Researcher: This site on a glycosyl transferase from Pseudomonadota mixes nonpolar side chains with exposed backbone and charged groups. How does a minibinder cover the greasy surface while accommodating the polar parts?

The target is MLSVVIETLNSERALAHTLSALVPAVVEGLLRRVTVIDRGSSDETALVALGAGCSFYAEMDIEAALAEIRTPWVLLLKPGAIPQEGWEEVLRRHMDSDGGTARFSLPEDSGLGTVRKIFGHKATLDAGLLVRLDLLKPLLLDGVAFDLLPQHLRPVRLKHPILPPDED

The starting 85-residue binder is EWEYLKELHKELVEAGGTAFEGVKKKAEEYREKLKKEGKSKEQVKKENKLQSKLFFIALIAGFLLAEEEIVKEYEEYLKLKKELQ

The predicted pose of the binder on its target:
């Protein structure tokens, strides 16, 4: 059983894409809960979340949000991220084998970017983050930013791809 | 058509109170229907996967409410759907 957590800011369209990608997990009975933690959206982000059946919390209420998650595993996704077809079975197998913290594969980009892209591999939330609740909860309650969680948790890479969010 | 997709989204919400609960209920109903028709377990799973793609599109149509965005998203999903088949 899996819970999904998504942090949002003015993400009405991006969130709709990600939530729709979760439908296979709903159909298969894998998805227990989606929790949206909102940083103060002024668009229709809340209406999208509530209409889908997500729990919706303000960022300041993160302790209450985490307290209602009862699943041993959590998948963190950025709004706009789209795990590719078959993602739910890949994660189910990883969780059933008692695997470690994991992430999906991002498209490799050898095109010209910054020198940092060429020389470094930073763990990023763009790849999603599958993590046990008992590892996740202390970090978030200590105030670790969502974007820094992969650096703390050091996920292994699953071969299965994810489409990362578009740049804003 | 967009009218069909928006109607399907409304039916999903009506069935479950929320879109995800409606998807869950409709998927269970469809599995039971296919089993009554004598379909194998493997065939039921394949048909439910196809239905999941339709629900995905219907949710996009209902969540965004903007016709032009629905067209863009639907066209992108059709392209992605073809690539995955």

Modeller: We can compare substitutions, judging each trial against the running best. All structures and outcomes here are model predictions, not experimental findings.

Researcher: Take K53M+F55L, in the binder's third helix. K53 forms a salt bridge with target E85, while F55 has no consistent partner on the target.

Modeller: The pair scores below the start and is dropped. The variant cannot be placed reliably on the target. Losing the charge pair is a plausible cause, but the effects of the two substitutions cannot be separated.

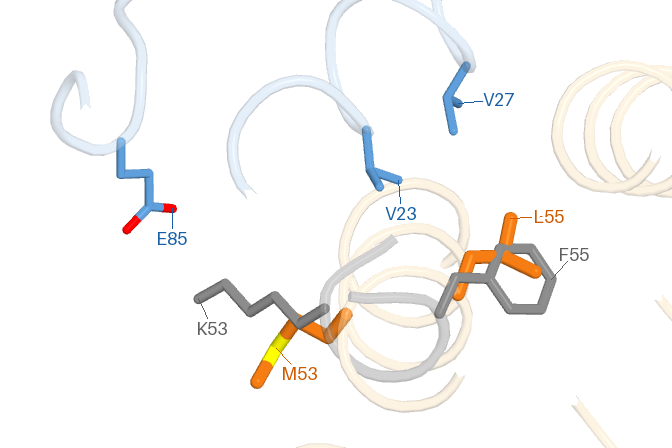
K53M+F55L with target V23, V27 and E85; close-ups show old side chains in gray, new ones in orange and target residues in blue. Only one of the repeated predictions is pictured each time, with dashes for its possible hydrogen bonds; the text follows the consensus of the predictions, so the two can differ.

Researcher: What about I60K? That isoleucine, also in helix 3, rests against target A16.

Modeller: The calculation is about indifferent, so I60 stays. The lysine lies against target S20 and the binder shifts, with its L64 making a backbone hydrogen bond to target R13 and its L65 meeting target H17. These contacts may offset the lost packing.

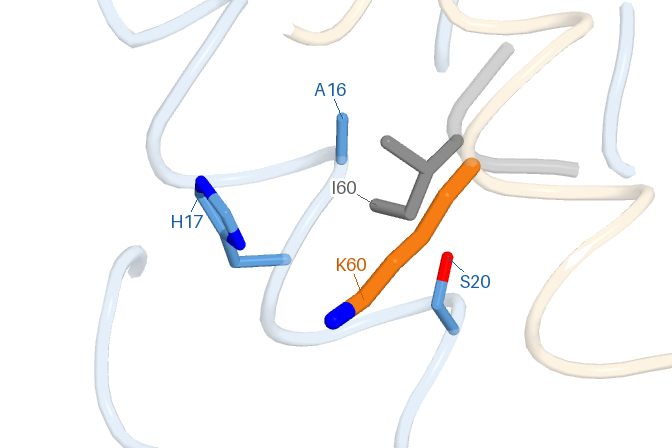
I60K with target A16, H17 and S20.

Researcher: L84K puts a charge near the end of helix 4, where the leucine only grazes target E85.

Modeller: It scores about level with the running best and is not kept. K84 finds no lasting partner, and binder I60 loses touch with target A16. The position seems too peripheral to form a useful charge pair.

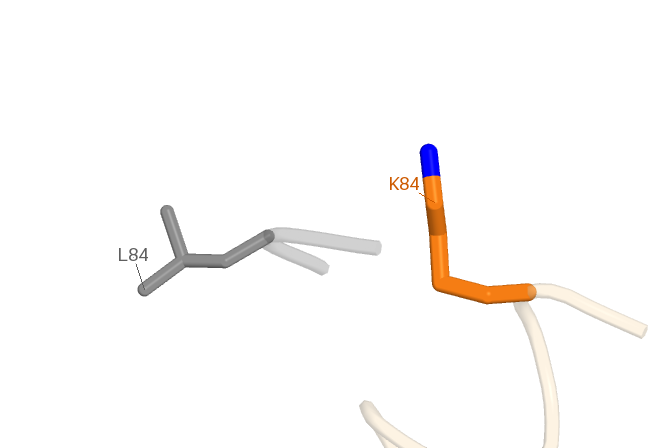
L84K, with the old binder laid onto the new pose and no target residue close enough to draw.

Researcher: Consider F20K+F56V. In helix 2, F20 sits among target L19, V26, V34 and A52, and its backbone hydrogen-bonds to that of A52. In helix 3, F56 leans on target S20.

Modeller: This is strongly disfavored by the calculation and is discarded. No dependable pose emerges. Placing a charged lysine in a nonpolar pocket is probably costly, although the smaller, branched valine at 56 could also contribute.

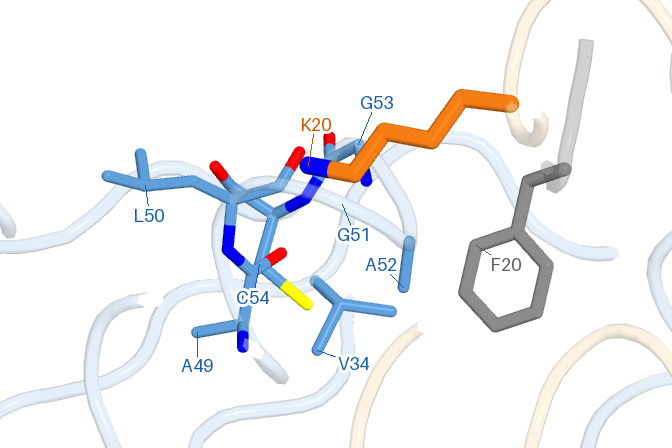
F20K laid onto the earlier design's pose, with target V34 and A49 through C54.

Researcher: F63Y adds a hydroxyl to a helix 3 ring that touches target V48 and G51. What follows?

Modeller: The predicted effect is neutral, and the start remains the running best. Tyrosine keeps those contacts, reaches target A52 and hydrogen-bonds to its backbone, while binder I60 leaves target A16. The new bond may only repay the cost of taking the hydroxyl out of water.

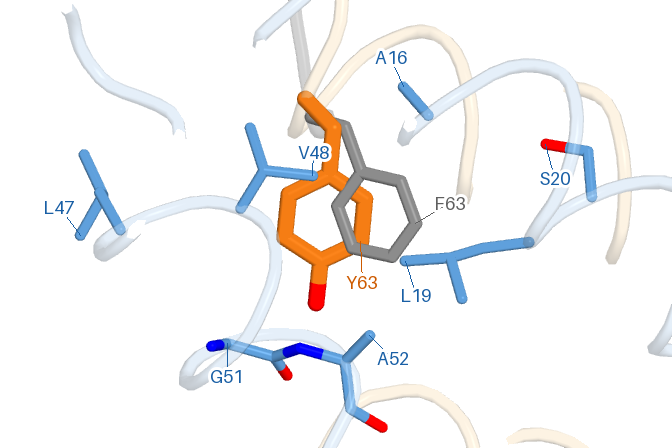
F63Y with target residues including V48, G51 and A52.

Researcher: E73Q removes a charge from helix 4. The glutamate lies against target H17 and hydrogen-bonds to it.

Modeller: There is no appreciable change, so E73 is retained. Glutamine makes no persistent contact, and binder I60 loses target A16. However, binder F20 gains target L22, and binder K49 forms a salt bridge with target E85. The gains and losses may cancel.

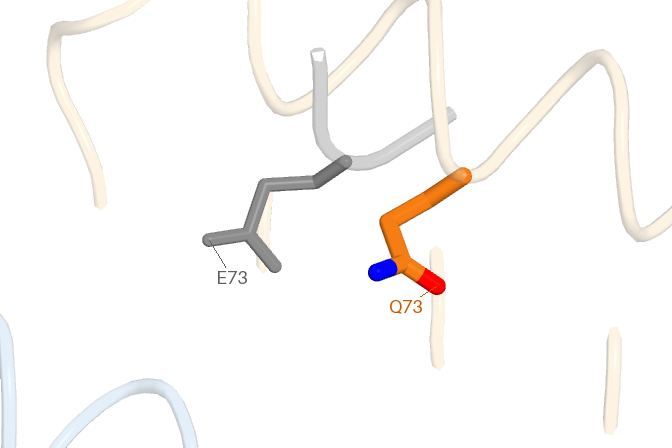
E73Q, with the old binder laid onto the new pose and no target residue within drawing range.

Researcher: And E69Y, in the same helix? E69 has a salt bridge to target R13.

Modeller: The predicted effect is negative, and E69 stays. The variant's placement is uncertain, so its contacts cannot be described. Tyrosine cannot supply the negative charge, which suggests that an acidic partner for R13 matters.

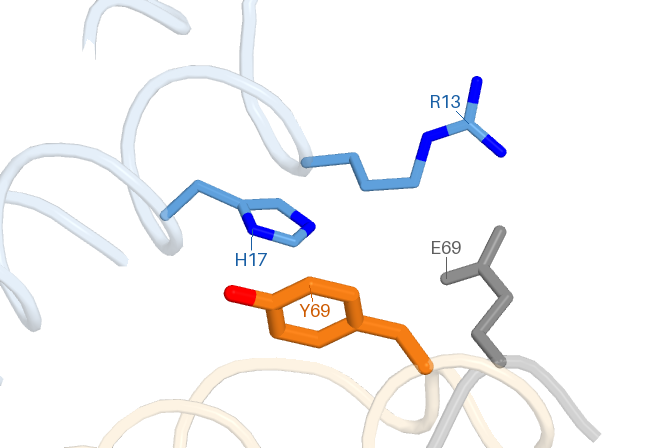
E69Y laid onto the earlier design's pose, with target R13 and H17.

Researcher: N48W replaces a helix 3 asparagine that just brushes target V27.

Modeller: It scores below the running best and is set aside. The model gives no trustworthy arrangement for the complex. Tryptophan may be too bulky here, but there are no contacts to confirm that.

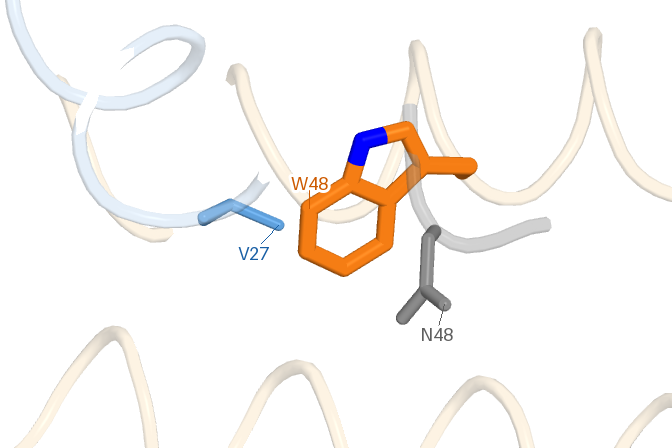
N48W with target V27.

Researcher: How does F56M+F63Y fare? The binder's F56 touches target S20, and its F63 touches target V48 and G51.

Modeller: The pair is favored by the calculation and becomes the running best. M56 lies across target S20, V23 and P24, with a backbone hydrogen bond to S20. Y63 meets target A16 and V48 and hydrogen-bonds to the A52 backbone. Binder N48 now reaches target V27, and binder I60 and L64 reach target H17, with I60 leaving A16.

Since F63Y alone is neutral, methionine is the likelier contributor, though the two may cooperate. Its flexible chain probably follows the target helix better than a rigid ring does.

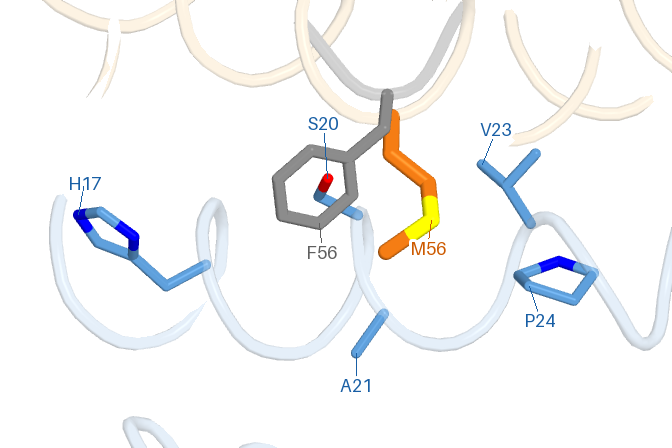
F56M with target H17, S20, A21, V23 and P24.

Researcher: On that design, S52V changes a helix 3 serine that sits against target P24.

Modeller: The two score about the same, and serine is kept. Valine touches both P24 and V27 of the target. Meanwhile binder V23 loses target V26, binder N48 loses target V27, and binder R31 loses its hydrogen bond to the V27 backbone. The interface seems to trade contacts without a net benefit.

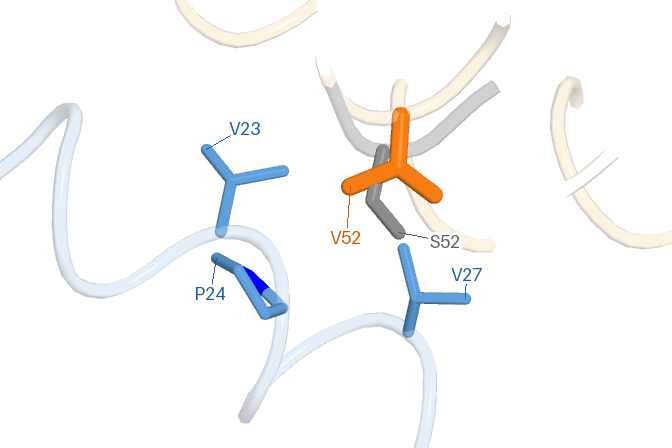
S52V with target V23, P24 and V27.

Researcher: L65D is in the loop after helix 3. The leucine has no regular contact with the target.

Modeller: This scores above the running best and is carried forward. D65 only skims target R13, so direct contacts do not explain the result well. Longer-range attraction to the arginine, or a loop better suited to aspartate, could be responsible.

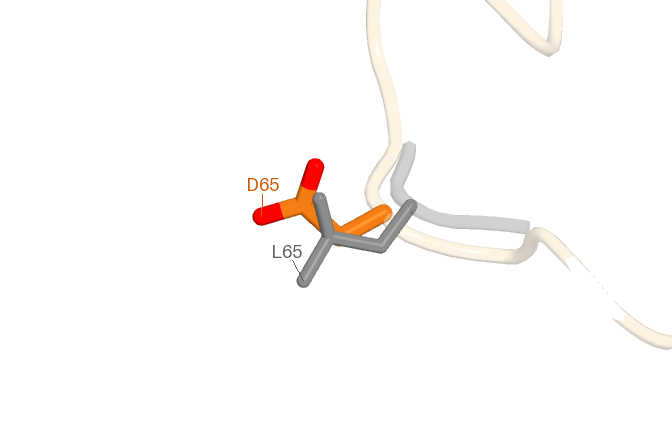
L65D, with no target residue near enough to draw.

Researcher: Next door is A66E. The alanine likewise has no steady partner on the target.

Modeller: The predicted effect is positive, and E66 joins the running best. It lies along target R13, forms a salt bridge with it and hydrogen-bonds to target H17. Binder I60 also replaces Y63 against target A16. Glutamate appears to have the reach and charge for this polar patch.

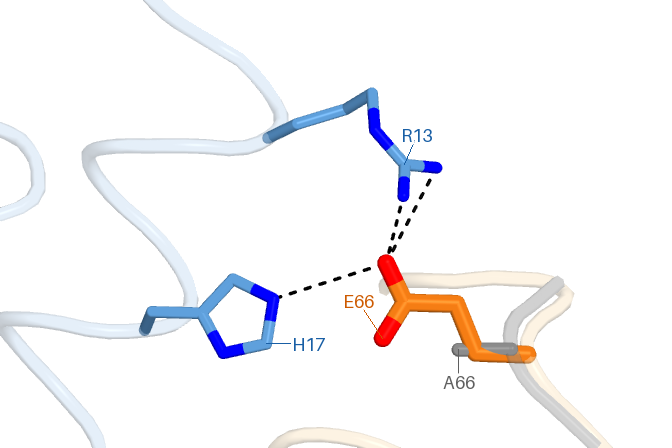
A66E with target R13 and H17.

Researcher: What does Y63L do? At this point the tyrosine contacts target V48 and G51 and hydrogen-bonds to the backbone at G51 and A52.

Modeller: The calculation disfavors it, so Y63 remains. Leucine touches target A16 and V48 but makes no such hydrogen bonds, while binder A19 gains packing against target A52. Because phenylalanine and tyrosine score alike in the starting design, losing the aromatic ring may matter at least as much as losing the hydroxyl.

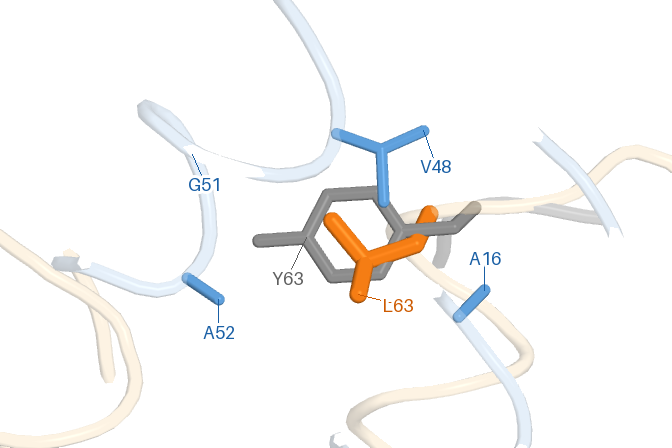
Y63L with target A16, V48, G51 and A52.

Researcher: E66N puts a shorter, neutral amide in place of the loop glutamate that engages target R13 and H17.

Modeller: That variant scores below the running best and is dropped. N66 has no sustained target contact, and target A16 passes from binder I60 back to Y63. Alanine and asparagine both trail glutamate, which suggests a need for its length, its charge or both.

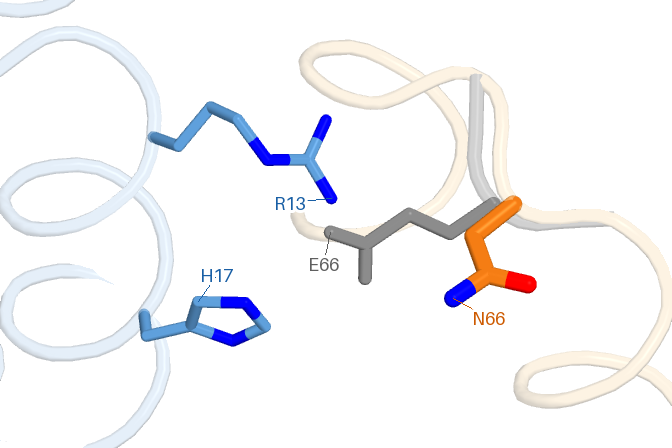
E66N with target R13 and H17.

Researcher: Then K45N, in helix 3, where the lysine makes only glancing contact with target E89?

Modeller: It makes little predicted difference, and K45 is left in place. Asparagine does not settle against the target. The original contact is probably too marginal for its loss to count.

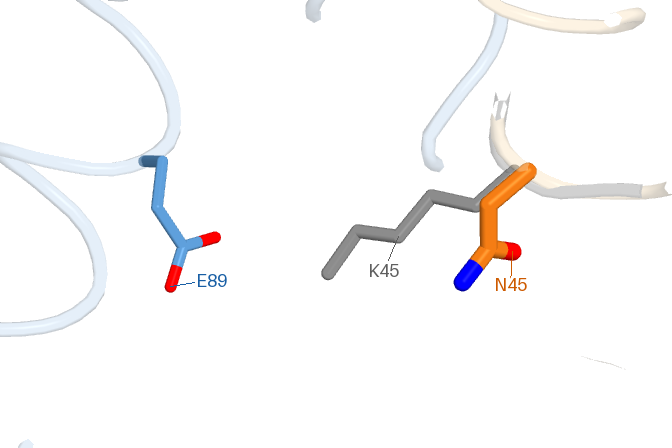
K45N with target E89.

Researcher: F20I exchanges the helix 2 ring for a branched aliphatic chain. F20 contacts target L19, V26, V34 and A52, with a hydrogen bond between its backbone and that of A52.

Modeller: The predicted effect is negative, so phenylalanine is retained. Isoleucine preserves the backbone bond and the contacts with V26 and A52, but misses L19 and V34. Being nonpolar is apparently not enough without the size and shape to fill the pocket.

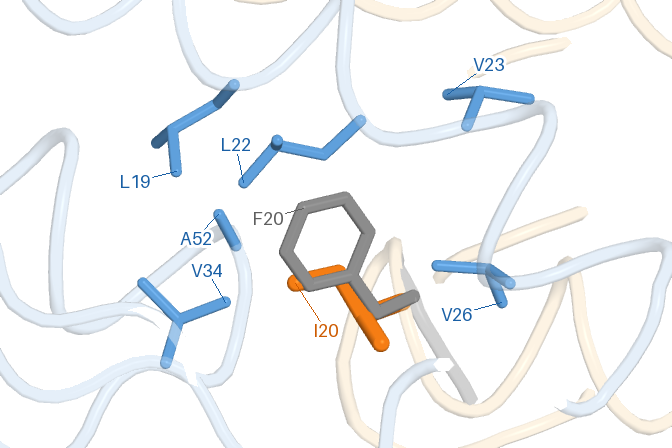
F20I with target L19, L22, V23, V26, V34 and A52.

Researcher: What about I60K on the present design? The helix 3 isoleucine now touches target A16, H17 and S20.

Modeller: Here it is favored by the calculation and is kept. K60 rests against S20 alone, and binder A19 gains packing against target A52. The same substitution is neutral in the starting design, so its value seems to depend on its neighbors. Lysine might complement the binder's acidic D65 and E66, but the contacts do not establish that.

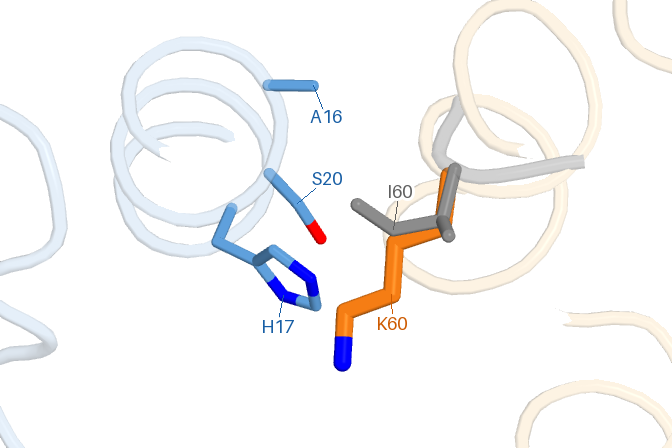
I60K with target A16, H17 and S20.

Researcher: Which design is best overall?

Modeller: The one carrying F56M+I60K+F63Y+L65D+A66E. It scores far above the start, and its interface is predicted with confidence.

Its sequence is EWEYLKELHKELVEAGGTAFEGVKKKAEEYREKLKKEGKSKEQVKKENKLQSKLFMIALKAGYLDEEEEIVKEYEEYLKLKKELQ

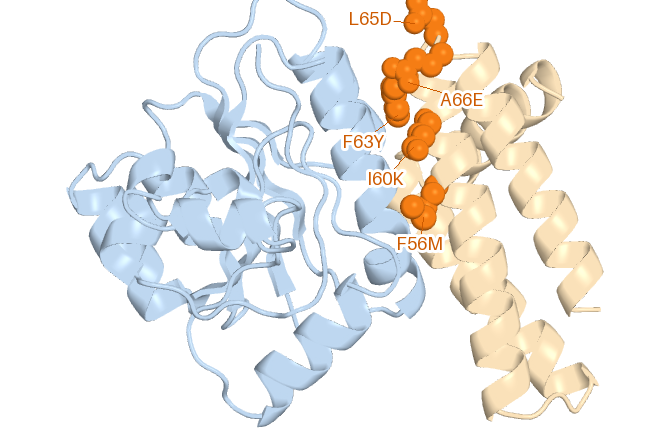
The whole final complex, with the target in pale blue, the binder in pale orange and side chains that differ from the start as orange spheres.

Researcher: So what does this target want from a binder?

Modeller: On the nonpolar surface, the predictions favor phenylalanine at binder position 20, filling the pocket of target L19, V26, V34 and A52, while the backbone at binder 19 and 20 pairs with target G51 and A52. They favor flexible methionine at 56 along target S20, V23 and P24, together with an aromatic ring at 63 beside target V48 and G51.

Near target R13 and H17, they favor acidic side chains. In the final model, binder D65 forms the salt bridge to R13 and E66 hydrogen-bonds to H17. Lysine at 60 is favored with the other substitutions in place, and binder K53 still pairs with target E85.

The predictions argue against smaller aliphatic residues at 20 or 63, a short neutral residue at 66, tyrosine in place of E69 and tryptophan at 48. A charge in the pocket around position 20 is probably also best avoided. Extra contacts alone are a poor guide, because a gain at one position can come with losses elsewhere.